# Substitutions in a nanobody directed at MraZ

A phenylalanine on a strand, flanked by helices and a short loop, marks this site on the transcriptional regulator MraZ from Bacteroidota. Variants of a nanobody against the site were ranked in turn, each built on the current lead and compared with it. Every structure, gain, loss and tie described here was estimated by computation rather than measured.

Target sequence: MNYLIGTYECKIDVKGRVLIPSSLKKQMSSVLSKGFVLKRAVFQNCLELYPINEWEELIKRVNSLNRFKKKNNDFIRRFTAGVKFIEVDNNNRILIPKDLIEFSHIKRDIVFSSSVNIIEIWDKDKYENAIVDSREDFAKLAEEVMGDDNE

Starting nanobody: EVQLVESGGGVVQPGGSLRLSCAASGFRLSVFPMYWYRQAAGIERELIASILVFGNIYYVDSVKGRFTISRDNSENTMYLQMNSLRAEDTGLYYCARSLDLSGEMLRPGPSEIDYWGQGTLVTVSS

Predicted complex (target, then binder):
């Protein structure tokens, strides 16, 4: 499992193309030519970009779910809905489909934010607002998680 | 580079069997929905079978019960077992990959296909 690091600002062009930040390109150099999966995030109006190898591992876990439970089948249907494979072009850019641009409310300025083994892609204004809100929530959460049991 | 290479076509008598293979390179078959299409002379390519990431399988009515789609993820190869072949099964058979990774697309349109194999010819004649 490769852990990605950093937050990077980029711009999207009128056709929906965005240059992959050079630092992320270096971190993903072994997988860059193999492609990515782009999907809607579950809890935020941002996008999730999976290196294809991370997507394969996720599919293995999803395929191990007990299919006799309706809840798990409903999850799989929602989780996989509208998921797209994308490739990096010869100019190190990816094309973000129009429906995903609309979902994420991306205008012109975007943020690539590393999240463990995947990348989140945000509209910059939305990202900055989410950071402000999460600082307050994180302080409360950290107090609950790290302060409980005094261990 | 992404490639799809079909093999296993040939000439067979009616009632006979063939097994087609689609060897994939440059990507993992396990993470993409995969399809078999066929093209008879003078008509458009027709979807005949689908195998999705999460195991859903579709067949067009004309081949149900006679054809079986499968894949071997360890060999990165998809198969089409064709039994009880008929003259109308004659055509060029293509494997295809879709850009849409959802587990819901049983019958993609041609615009959802990003890679086609070169095709393998099946001739059913007496």
């Amino acid at each position: 499992m490769n852990y990605l690091i950093g937050t990077y600002e980029c711009k999207i062009d009128v056709k929906g193309r965005v240059l992959i930040p050079s630092s992320l390109k270096k971190q993903m150099s072994s997988v860059l030519s193999k492609g990515f999966v782009l999907k809607r995030a579950v809890f935020q109006n941002c996008l999730e970009l999976y290196p294809i190898n991370e997507w394969e591992e996720l599919i293995k876990r999803v395929n191990s779910l007990n299919r006799f439970k309706k809840k798990n089948n409903d999850f799989i249907r929602r989780f996989t809905a509208g998921v797209k494979f994308i490739e990096v072009d010869n100019n190190n850019r990816i094309l973000i489909p129009k429906d995903l641009i609309e979902f994420s409310h991306i205008k012109r300025d975007i943020v690539f934010s590393s999240s463990v083994n995947i990348i989140e892609i945000w509209d910059k204004d939305k990202y900055e607002n989410a950071i402000v809100d999460s600082r307050e929530d994180f302080a409360k959460l950290a107090e609950e998680v790290m302060g409980d049991d005094n261990e | 580079e992404v490639q799809l290479v079909e093999s296993g076509g040939g000439v067979v008598q009616p009632g006979g069997s063939l097994r087609l293979s689609c060897a994939a390179s440059g990507f993992r078959l396990s993470v993409f929905p995969m399809y078999w299409y066929r093209q008879a002379a003078g008509i458009e390519r027709e979807l005949i079978a689908s195998i999705l990431v999460f195991g859903n399988i579709y067949y067009v009515d004309s081949v149900k019960g006679r054809f079986t789609i499968s894949r071997d993820n360890s060999e990165n190869t998809m198969y089409l077992q064709m039994n009880s072949l008929r003259a109308e099964d004659t055509g060029l058979y293509y494997c295809a990959r879709s850009l849409d990774l959802s587990g819901e697309m049983l019958r993609p349109g041609p615009s959802e296909i990003d890679y086609w194999g070169q095709g393998t010819l099946v001739t059913v004649s007496s």

Residues are numbered sequentially along each chain, not by an antibody scheme.

1. F54S replaced the nanobody's CDR2 residue Phe54, which lay against the target's helical residues Ile59, Val62, Asn63, Ile76 and Thr80. Predicted affinity fell, and the complex could not be modelled reliably. Serine was probably too small and polar to cover this largely hydrophobic patch.

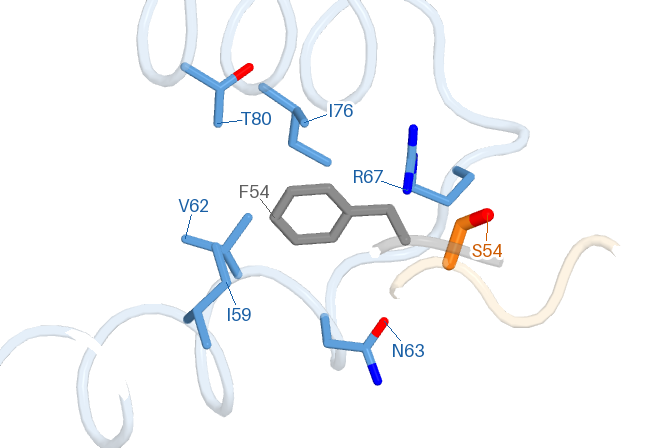
F54S, with the old side chain gray, the new one orange, and target residues Ile59, Val62, Asn63, Arg67, Ile76 and Thr80 blue. These views use one predicted model apiece and draw its polar contacts as dashes; the text goes by what most predictions agree on, which may be fewer bonds.

2. S30N/F54M/R97I altered the same phenylalanine along with the nanobody's Ser30, which hydrogen-bonded to target Glu56, and Arg97, which grazed target Phe85. The candidate came out behind in the prediction. Its placement was uncertain, and although losing the aromatic ring may have mattered, no single substitution could be blamed.

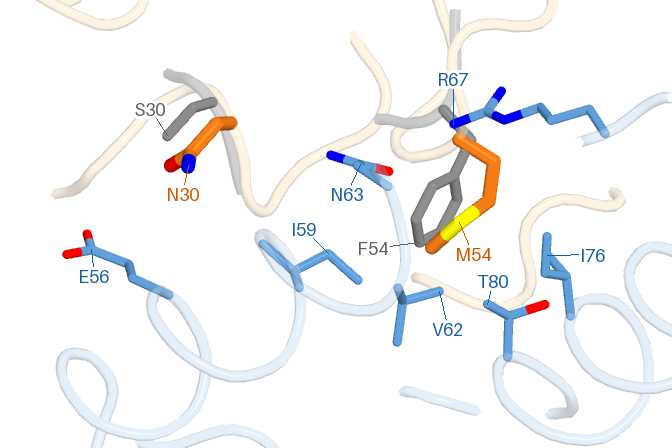
F54M and S30N with target residues including Glu56, Ile59, Val62 and Ile76.

3. V31I lengthened a CDR1 valine that rested on the target's Ile52, Glu56 and Ile59. Predicted affinity was about the same, so the starting design remained the current lead. Isoleucine reached target Trp55 but left Ile59, apparently an even trade.

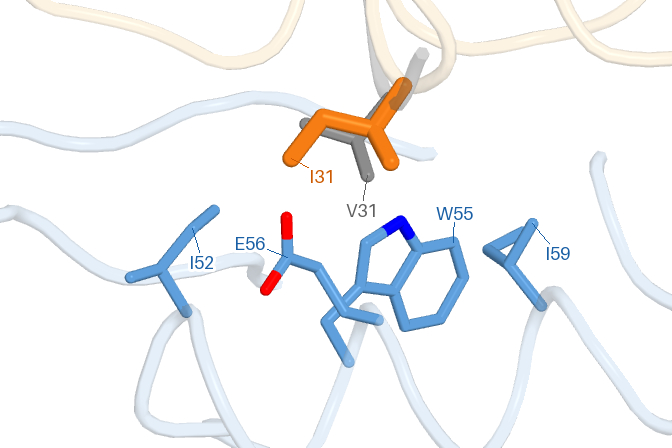
V31I beside target Ile52, Trp55, Glu56 and Ile59.

4. L99N changed a CDR3 leucine whose backbone hydrogen-bonded to the backbone of target Phe85. The substitution was predicted to boost binding and became part of the current lead. Asparagine made the same bond, so the contacts did not explain the gain. A smaller polar side chain may simply sit more comfortably at this strand edge.

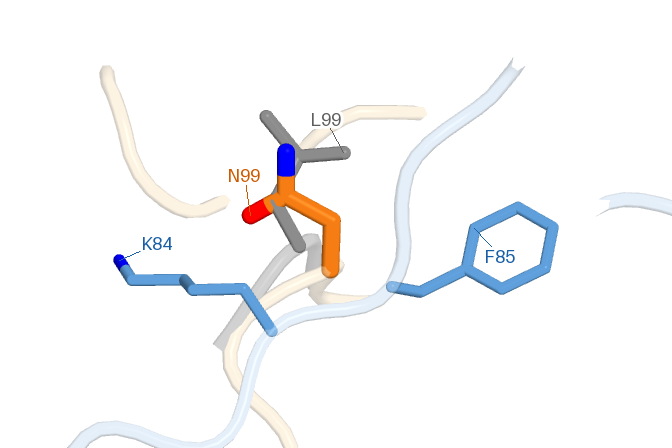
L99N beside target Lys84 and Phe85.

5. E104W put a large aromatic group in place of a CDR3 glutamate that leaned on target Arg77. The prediction showed little difference, and glutamate was retained. Tryptophan also lay against Arg77, which suggested that this contact did not depend on a negative charge.

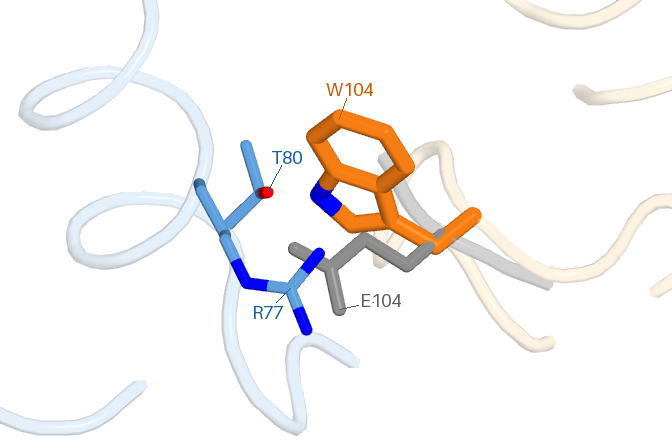
E104W near target Arg77 and Thr80.

6. N99D swapped the amide of the nanobody's Asn99, the backbone partner of target Phe85, for a carboxylate. Predicted affinity held roughly steady, and the current lead stood. Aspartate preserved the bond and also touched Phe85, so charge seemed tolerable in a side chain of this size.

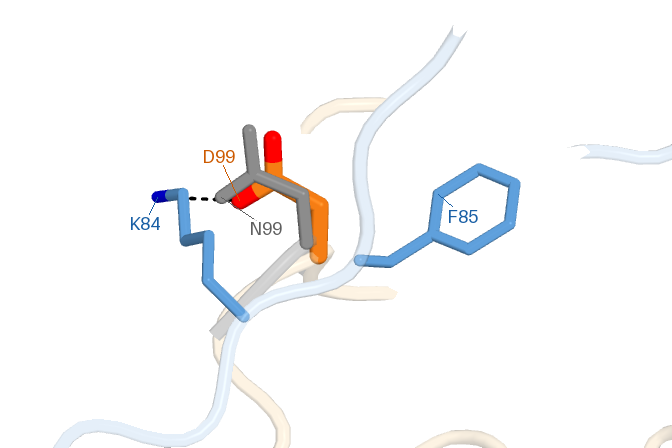
N99D beside target Lys84 and Phe85.

7. V31I/F54W/N56W combined substitutions in CDR1 and CDR2. The nanobody's Val31 touched target Ile52, Glu56 and Ile59, while its Asn56 had no stable partner. Its Phe54 covered the helical patch and, in the current lead, also met target Arg67 through packing and a backbone hydrogen bond. The candidate came out ahead in the prediction, and all three substitutions were carried forward. Ile31 kept valine's contacts. Trp54 held the bond to Arg67 and lay against target Trp55, Ile59, Val62, Ile76 and Thr80, while Trp56 reached target Ile76 and Arg77. In CDR3, Leu101 gained contact with target Trp55, and Ser102 with target Ala81. Because V31I alone had been neutral, broader coverage of the helices by the tryptophans was the likeliest reason, though neither was tested alone.

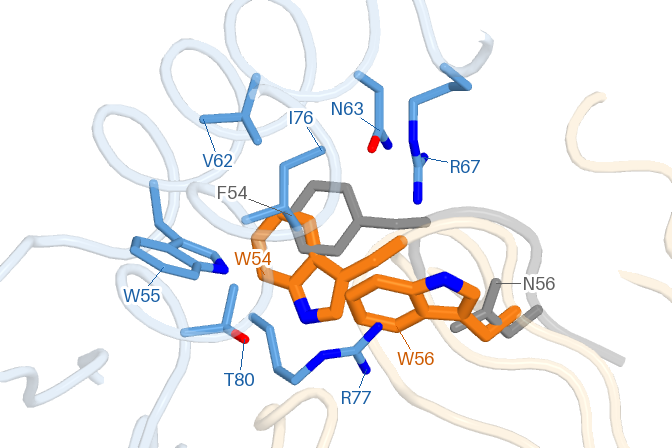
F54W and N56W with target residues including Trp55, Val62, Arg67, Ile76 and Arg77.

8. F32I removed the CDR1 aromatic ring that met target Phe85. Predicted affinity fell sharply. Isoleucine still touched Phe85, as the nanobody's Ile31 now did, and its Arg97 formed a salt bridge with target Glu87. Its Leu101 gained target Lys84 but lost Trp55. The added contacts did not compensate, perhaps because a branched side chain could not reproduce the fit between flat rings.

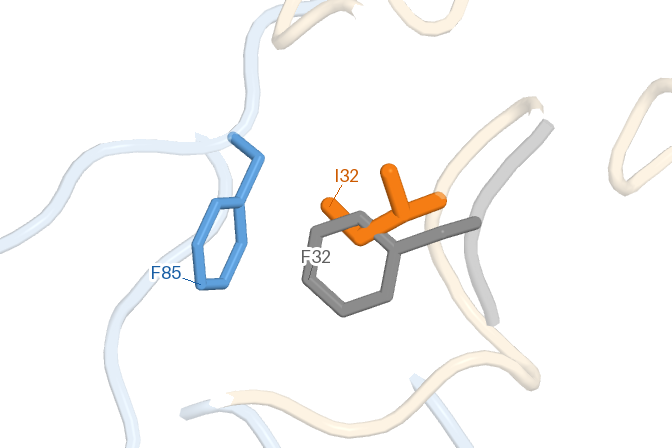
F32I beside target Phe85.

9. S102G stripped the side chain from a CDR3 serine that sat against target Ala81. Predicted affinity rose, making this candidate the current lead. Glycine only brushed target Thr80 and Val83, and the nanobody's Leu101 lost target Trp55. However, nearby Glu104 now rested on target Ala81 and hydrogen-bonded to the backbone of Gly82. Glycine's small size and backbone freedom probably let CDR3 settle against the target loop, so the benefit may have come through a neighbour.

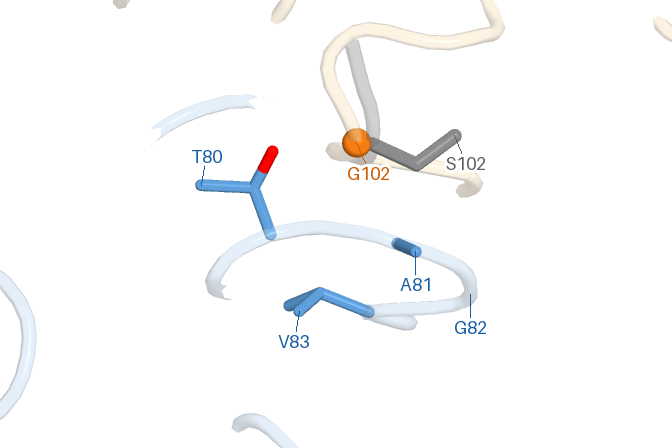
S102G near target Thr80, Ala81, Gly82 and Val83.

10. E104A shortened the nanobody glutamate that engaged target Ala81 and Gly82. The substitution was expected to hurt binding badly. Alanine found no lasting contact, and the nanobody lost backbone hydrogen bonds from Val53 to target Asn63 and from Gly103 to target Thr80, along with Trp54's contact with target Trp55. A new backbone bond between its Gly102 and target Val83 did not make up for them. Tryptophan had been tolerated here before S102G, so either a long side chain was needed or glutamate had become more important since.

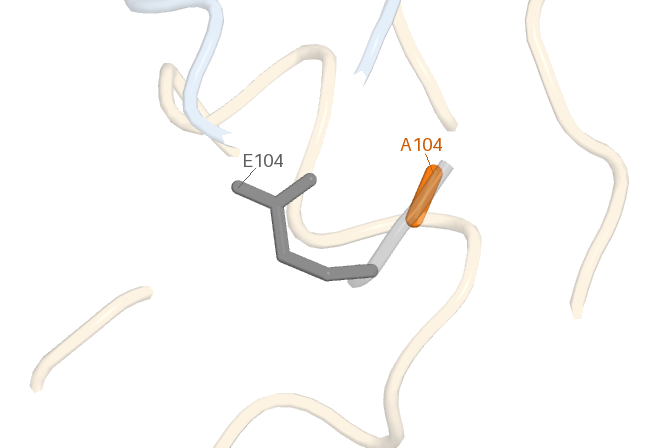
E104A, with the previous nanobody laid onto the new pose and no target residue close enough to draw.

11. G103E added an acidic side chain to the CDR3 glycine whose backbone bonded to target Thr80. The candidate came out far behind in the prediction. Glutamate lay against target Arg77 and formed a salt bridge with it, but the nanobody's Val53 lost its bond to target Asn63. An exposed charge pair often contributes little, and this one may have come at the cost of loop strain or a shifted fit.

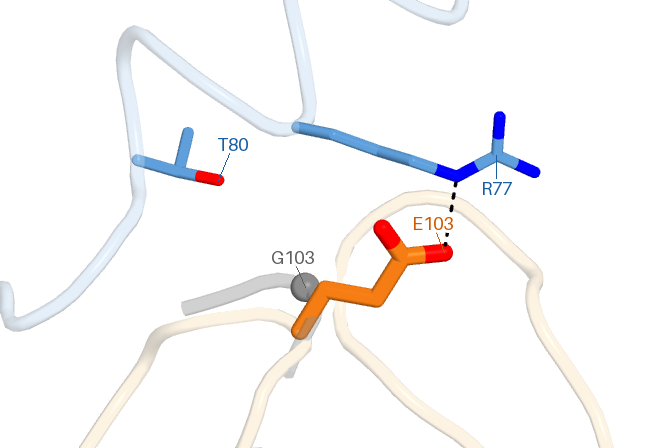
G103E near target Arg77 and Thr80.

12. R28N replaced the CDR1 arginine that lay along target Glu56 in a salt bridge. This was predicted to diminish binding greatly. Asparagine still hydrogen-bonded to Glu56, but a short neutral amide presumably could not match arginine's reach and charge.

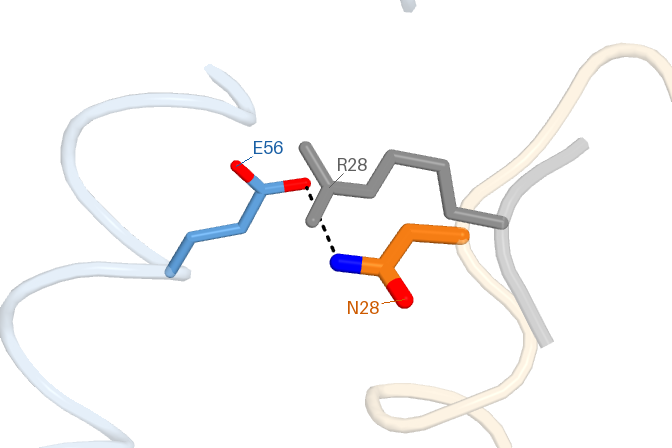
R28N beside target Glu56.

13. F32W enlarged the nanobody ring that contacted target Phe85. Predicted affinity fell steeply, and no dependable model of the complex emerged. Taken with F32I, the result suggested that the position needed phenylalanine's particular size and shape.

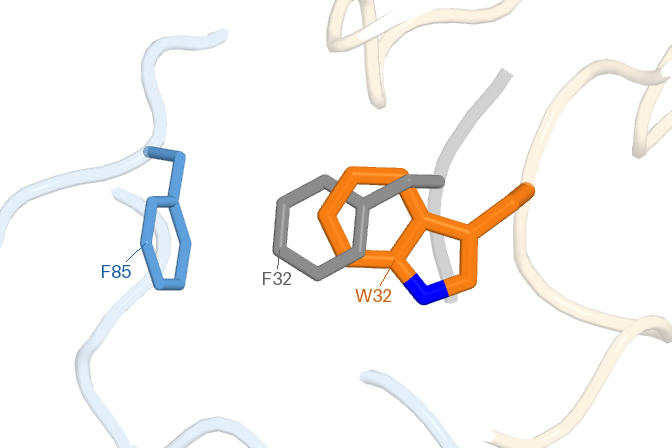
F32W beside target Phe85.

14. N99D was tried again, now that the nanobody's Asn99 both touched target Phe85 and bonded to its backbone. The predicted effect was essentially neutral, and asparagine stayed. Aspartate kept both interactions, consistent with the similar shapes of these side chains.

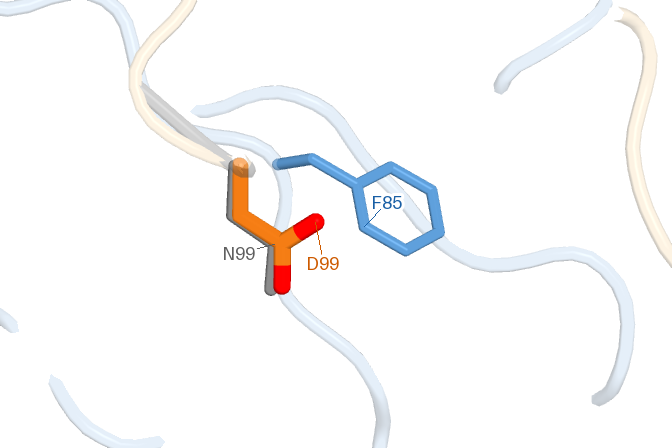
N99D beside target Phe85.

15. N99Y placed a bulky ring at that same nanobody position against target Phe85. It was expected to hurt binding severely. The backbone bond survived, but tyrosine leaned on target Lys84 instead, as did the neighbouring Asp100, and the nanobody's Glu104 lost its hold on target Ala81 and Gly82. The extra bulk probably displaced CDR3, in keeping with asparagine's earlier advantage over leucine.

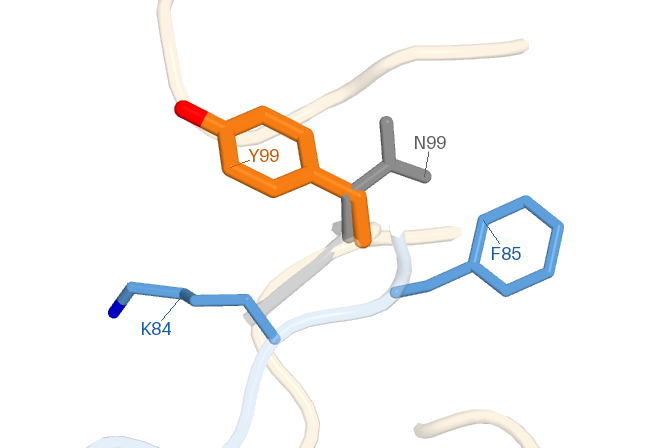
N99Y beside target Lys84 and Phe85.

16. G102Q introduced a long polar side chain where the nanobody's Gly102 skimmed target Thr80 and Val83. In the prediction this candidate finished far behind, and it could not be placed confidently on the target. Since serine had also ranked below glycine, this turn seemed to have little room for a side chain.

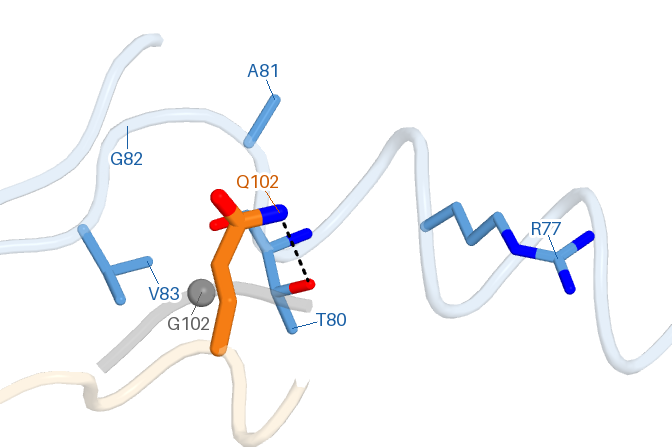
G102Q near target Arg77, Thr80, Ala81, Gly82 and Val83.

17. V53I/W56G/D100T altered CDR2 and CDR3. The nanobody's Val53 touched target Ile59 and bonded through its backbone to Asn63, its Trp56 covered target Ile76 and Arg77, and its Asp100 formed a salt bridge with target Lys84. Predicted affinity fell by a wide margin. Neither Ile53 nor Gly56 held a stable contact, while Thr100 made a hydrogen bond to Lys84. The nanobody's Arg28 also parted from target Glu56, and its Trp54 from target Trp55. The grip on the helices appeared to loosen, though the individual effects could not be separated.

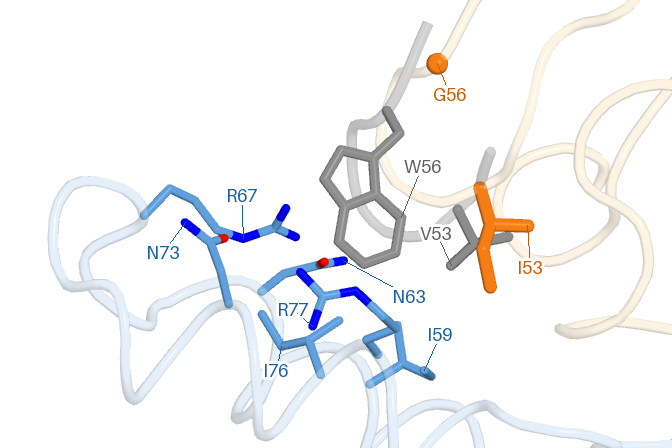
W56G and V53I with target residues including Ile59, Asn63, Ile76 and Arg77.

The best design overall was candidate 9, carrying V31I/F54W/N56W/L99N/S102G. It came out far ahead of the start in the prediction, with a confidently modelled interface.

Final nanobody: EVQLVESGGGVVQPGGSLRLSCAASGFRLSIFPMYWYRQAAGIERELIASILVWGWIYYVDSVKGRFTISRDNSENTMYLQMNSLRAEDTGLYYCARSNDLGGEMLRPGPSEIDYWGQGTLVTVSS

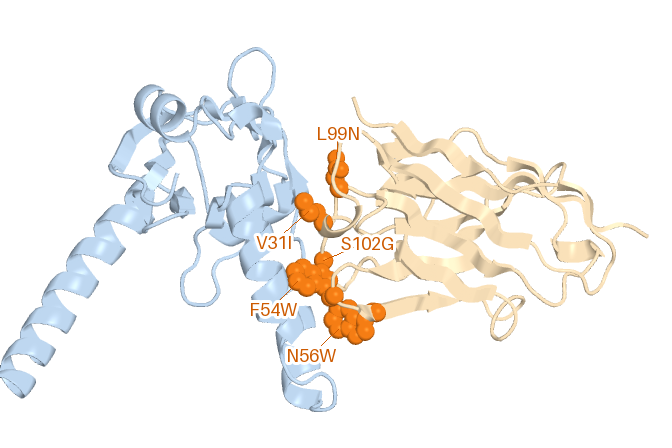
The whole final complex, with the target pale blue, the nanobody pale orange and the side chains that differ from the start as orange spheres.

On the target's helices, the predictions favored broad hydrophobic cover. The nanobody's Trp54 lay over target Trp55, Ile59, Val62, Ile76 and Thr80, and its Trp56 over Ile76 and Arg77, supported by the aliphatic Val53 and either isoleucine or valine at position 31. In CDR1 they favored a long, positive Arg28 opposite target Glu56, and Phe32 against target Phe85.

Along the target's strand and loop, they favored a close-fitting CDR3. This meant a small polar asparagine or aspartate at 99, glycines at 102 and 103, and Glu104 reaching the backbone of target Gly82. The nanobody's Asp100 paired with target Lys84, and its Leu101 nestled among target Val37, Val83, Lys84 and Phe85, although neither was varied alone.

The predictions argued against shrinking nanobody positions 28, 54 or 104, exchanging Phe32 for a branched or larger residue, adding bulk at 99, or putting side chains on the glycines at 102 and 103, even when doing so offered a new salt bridge.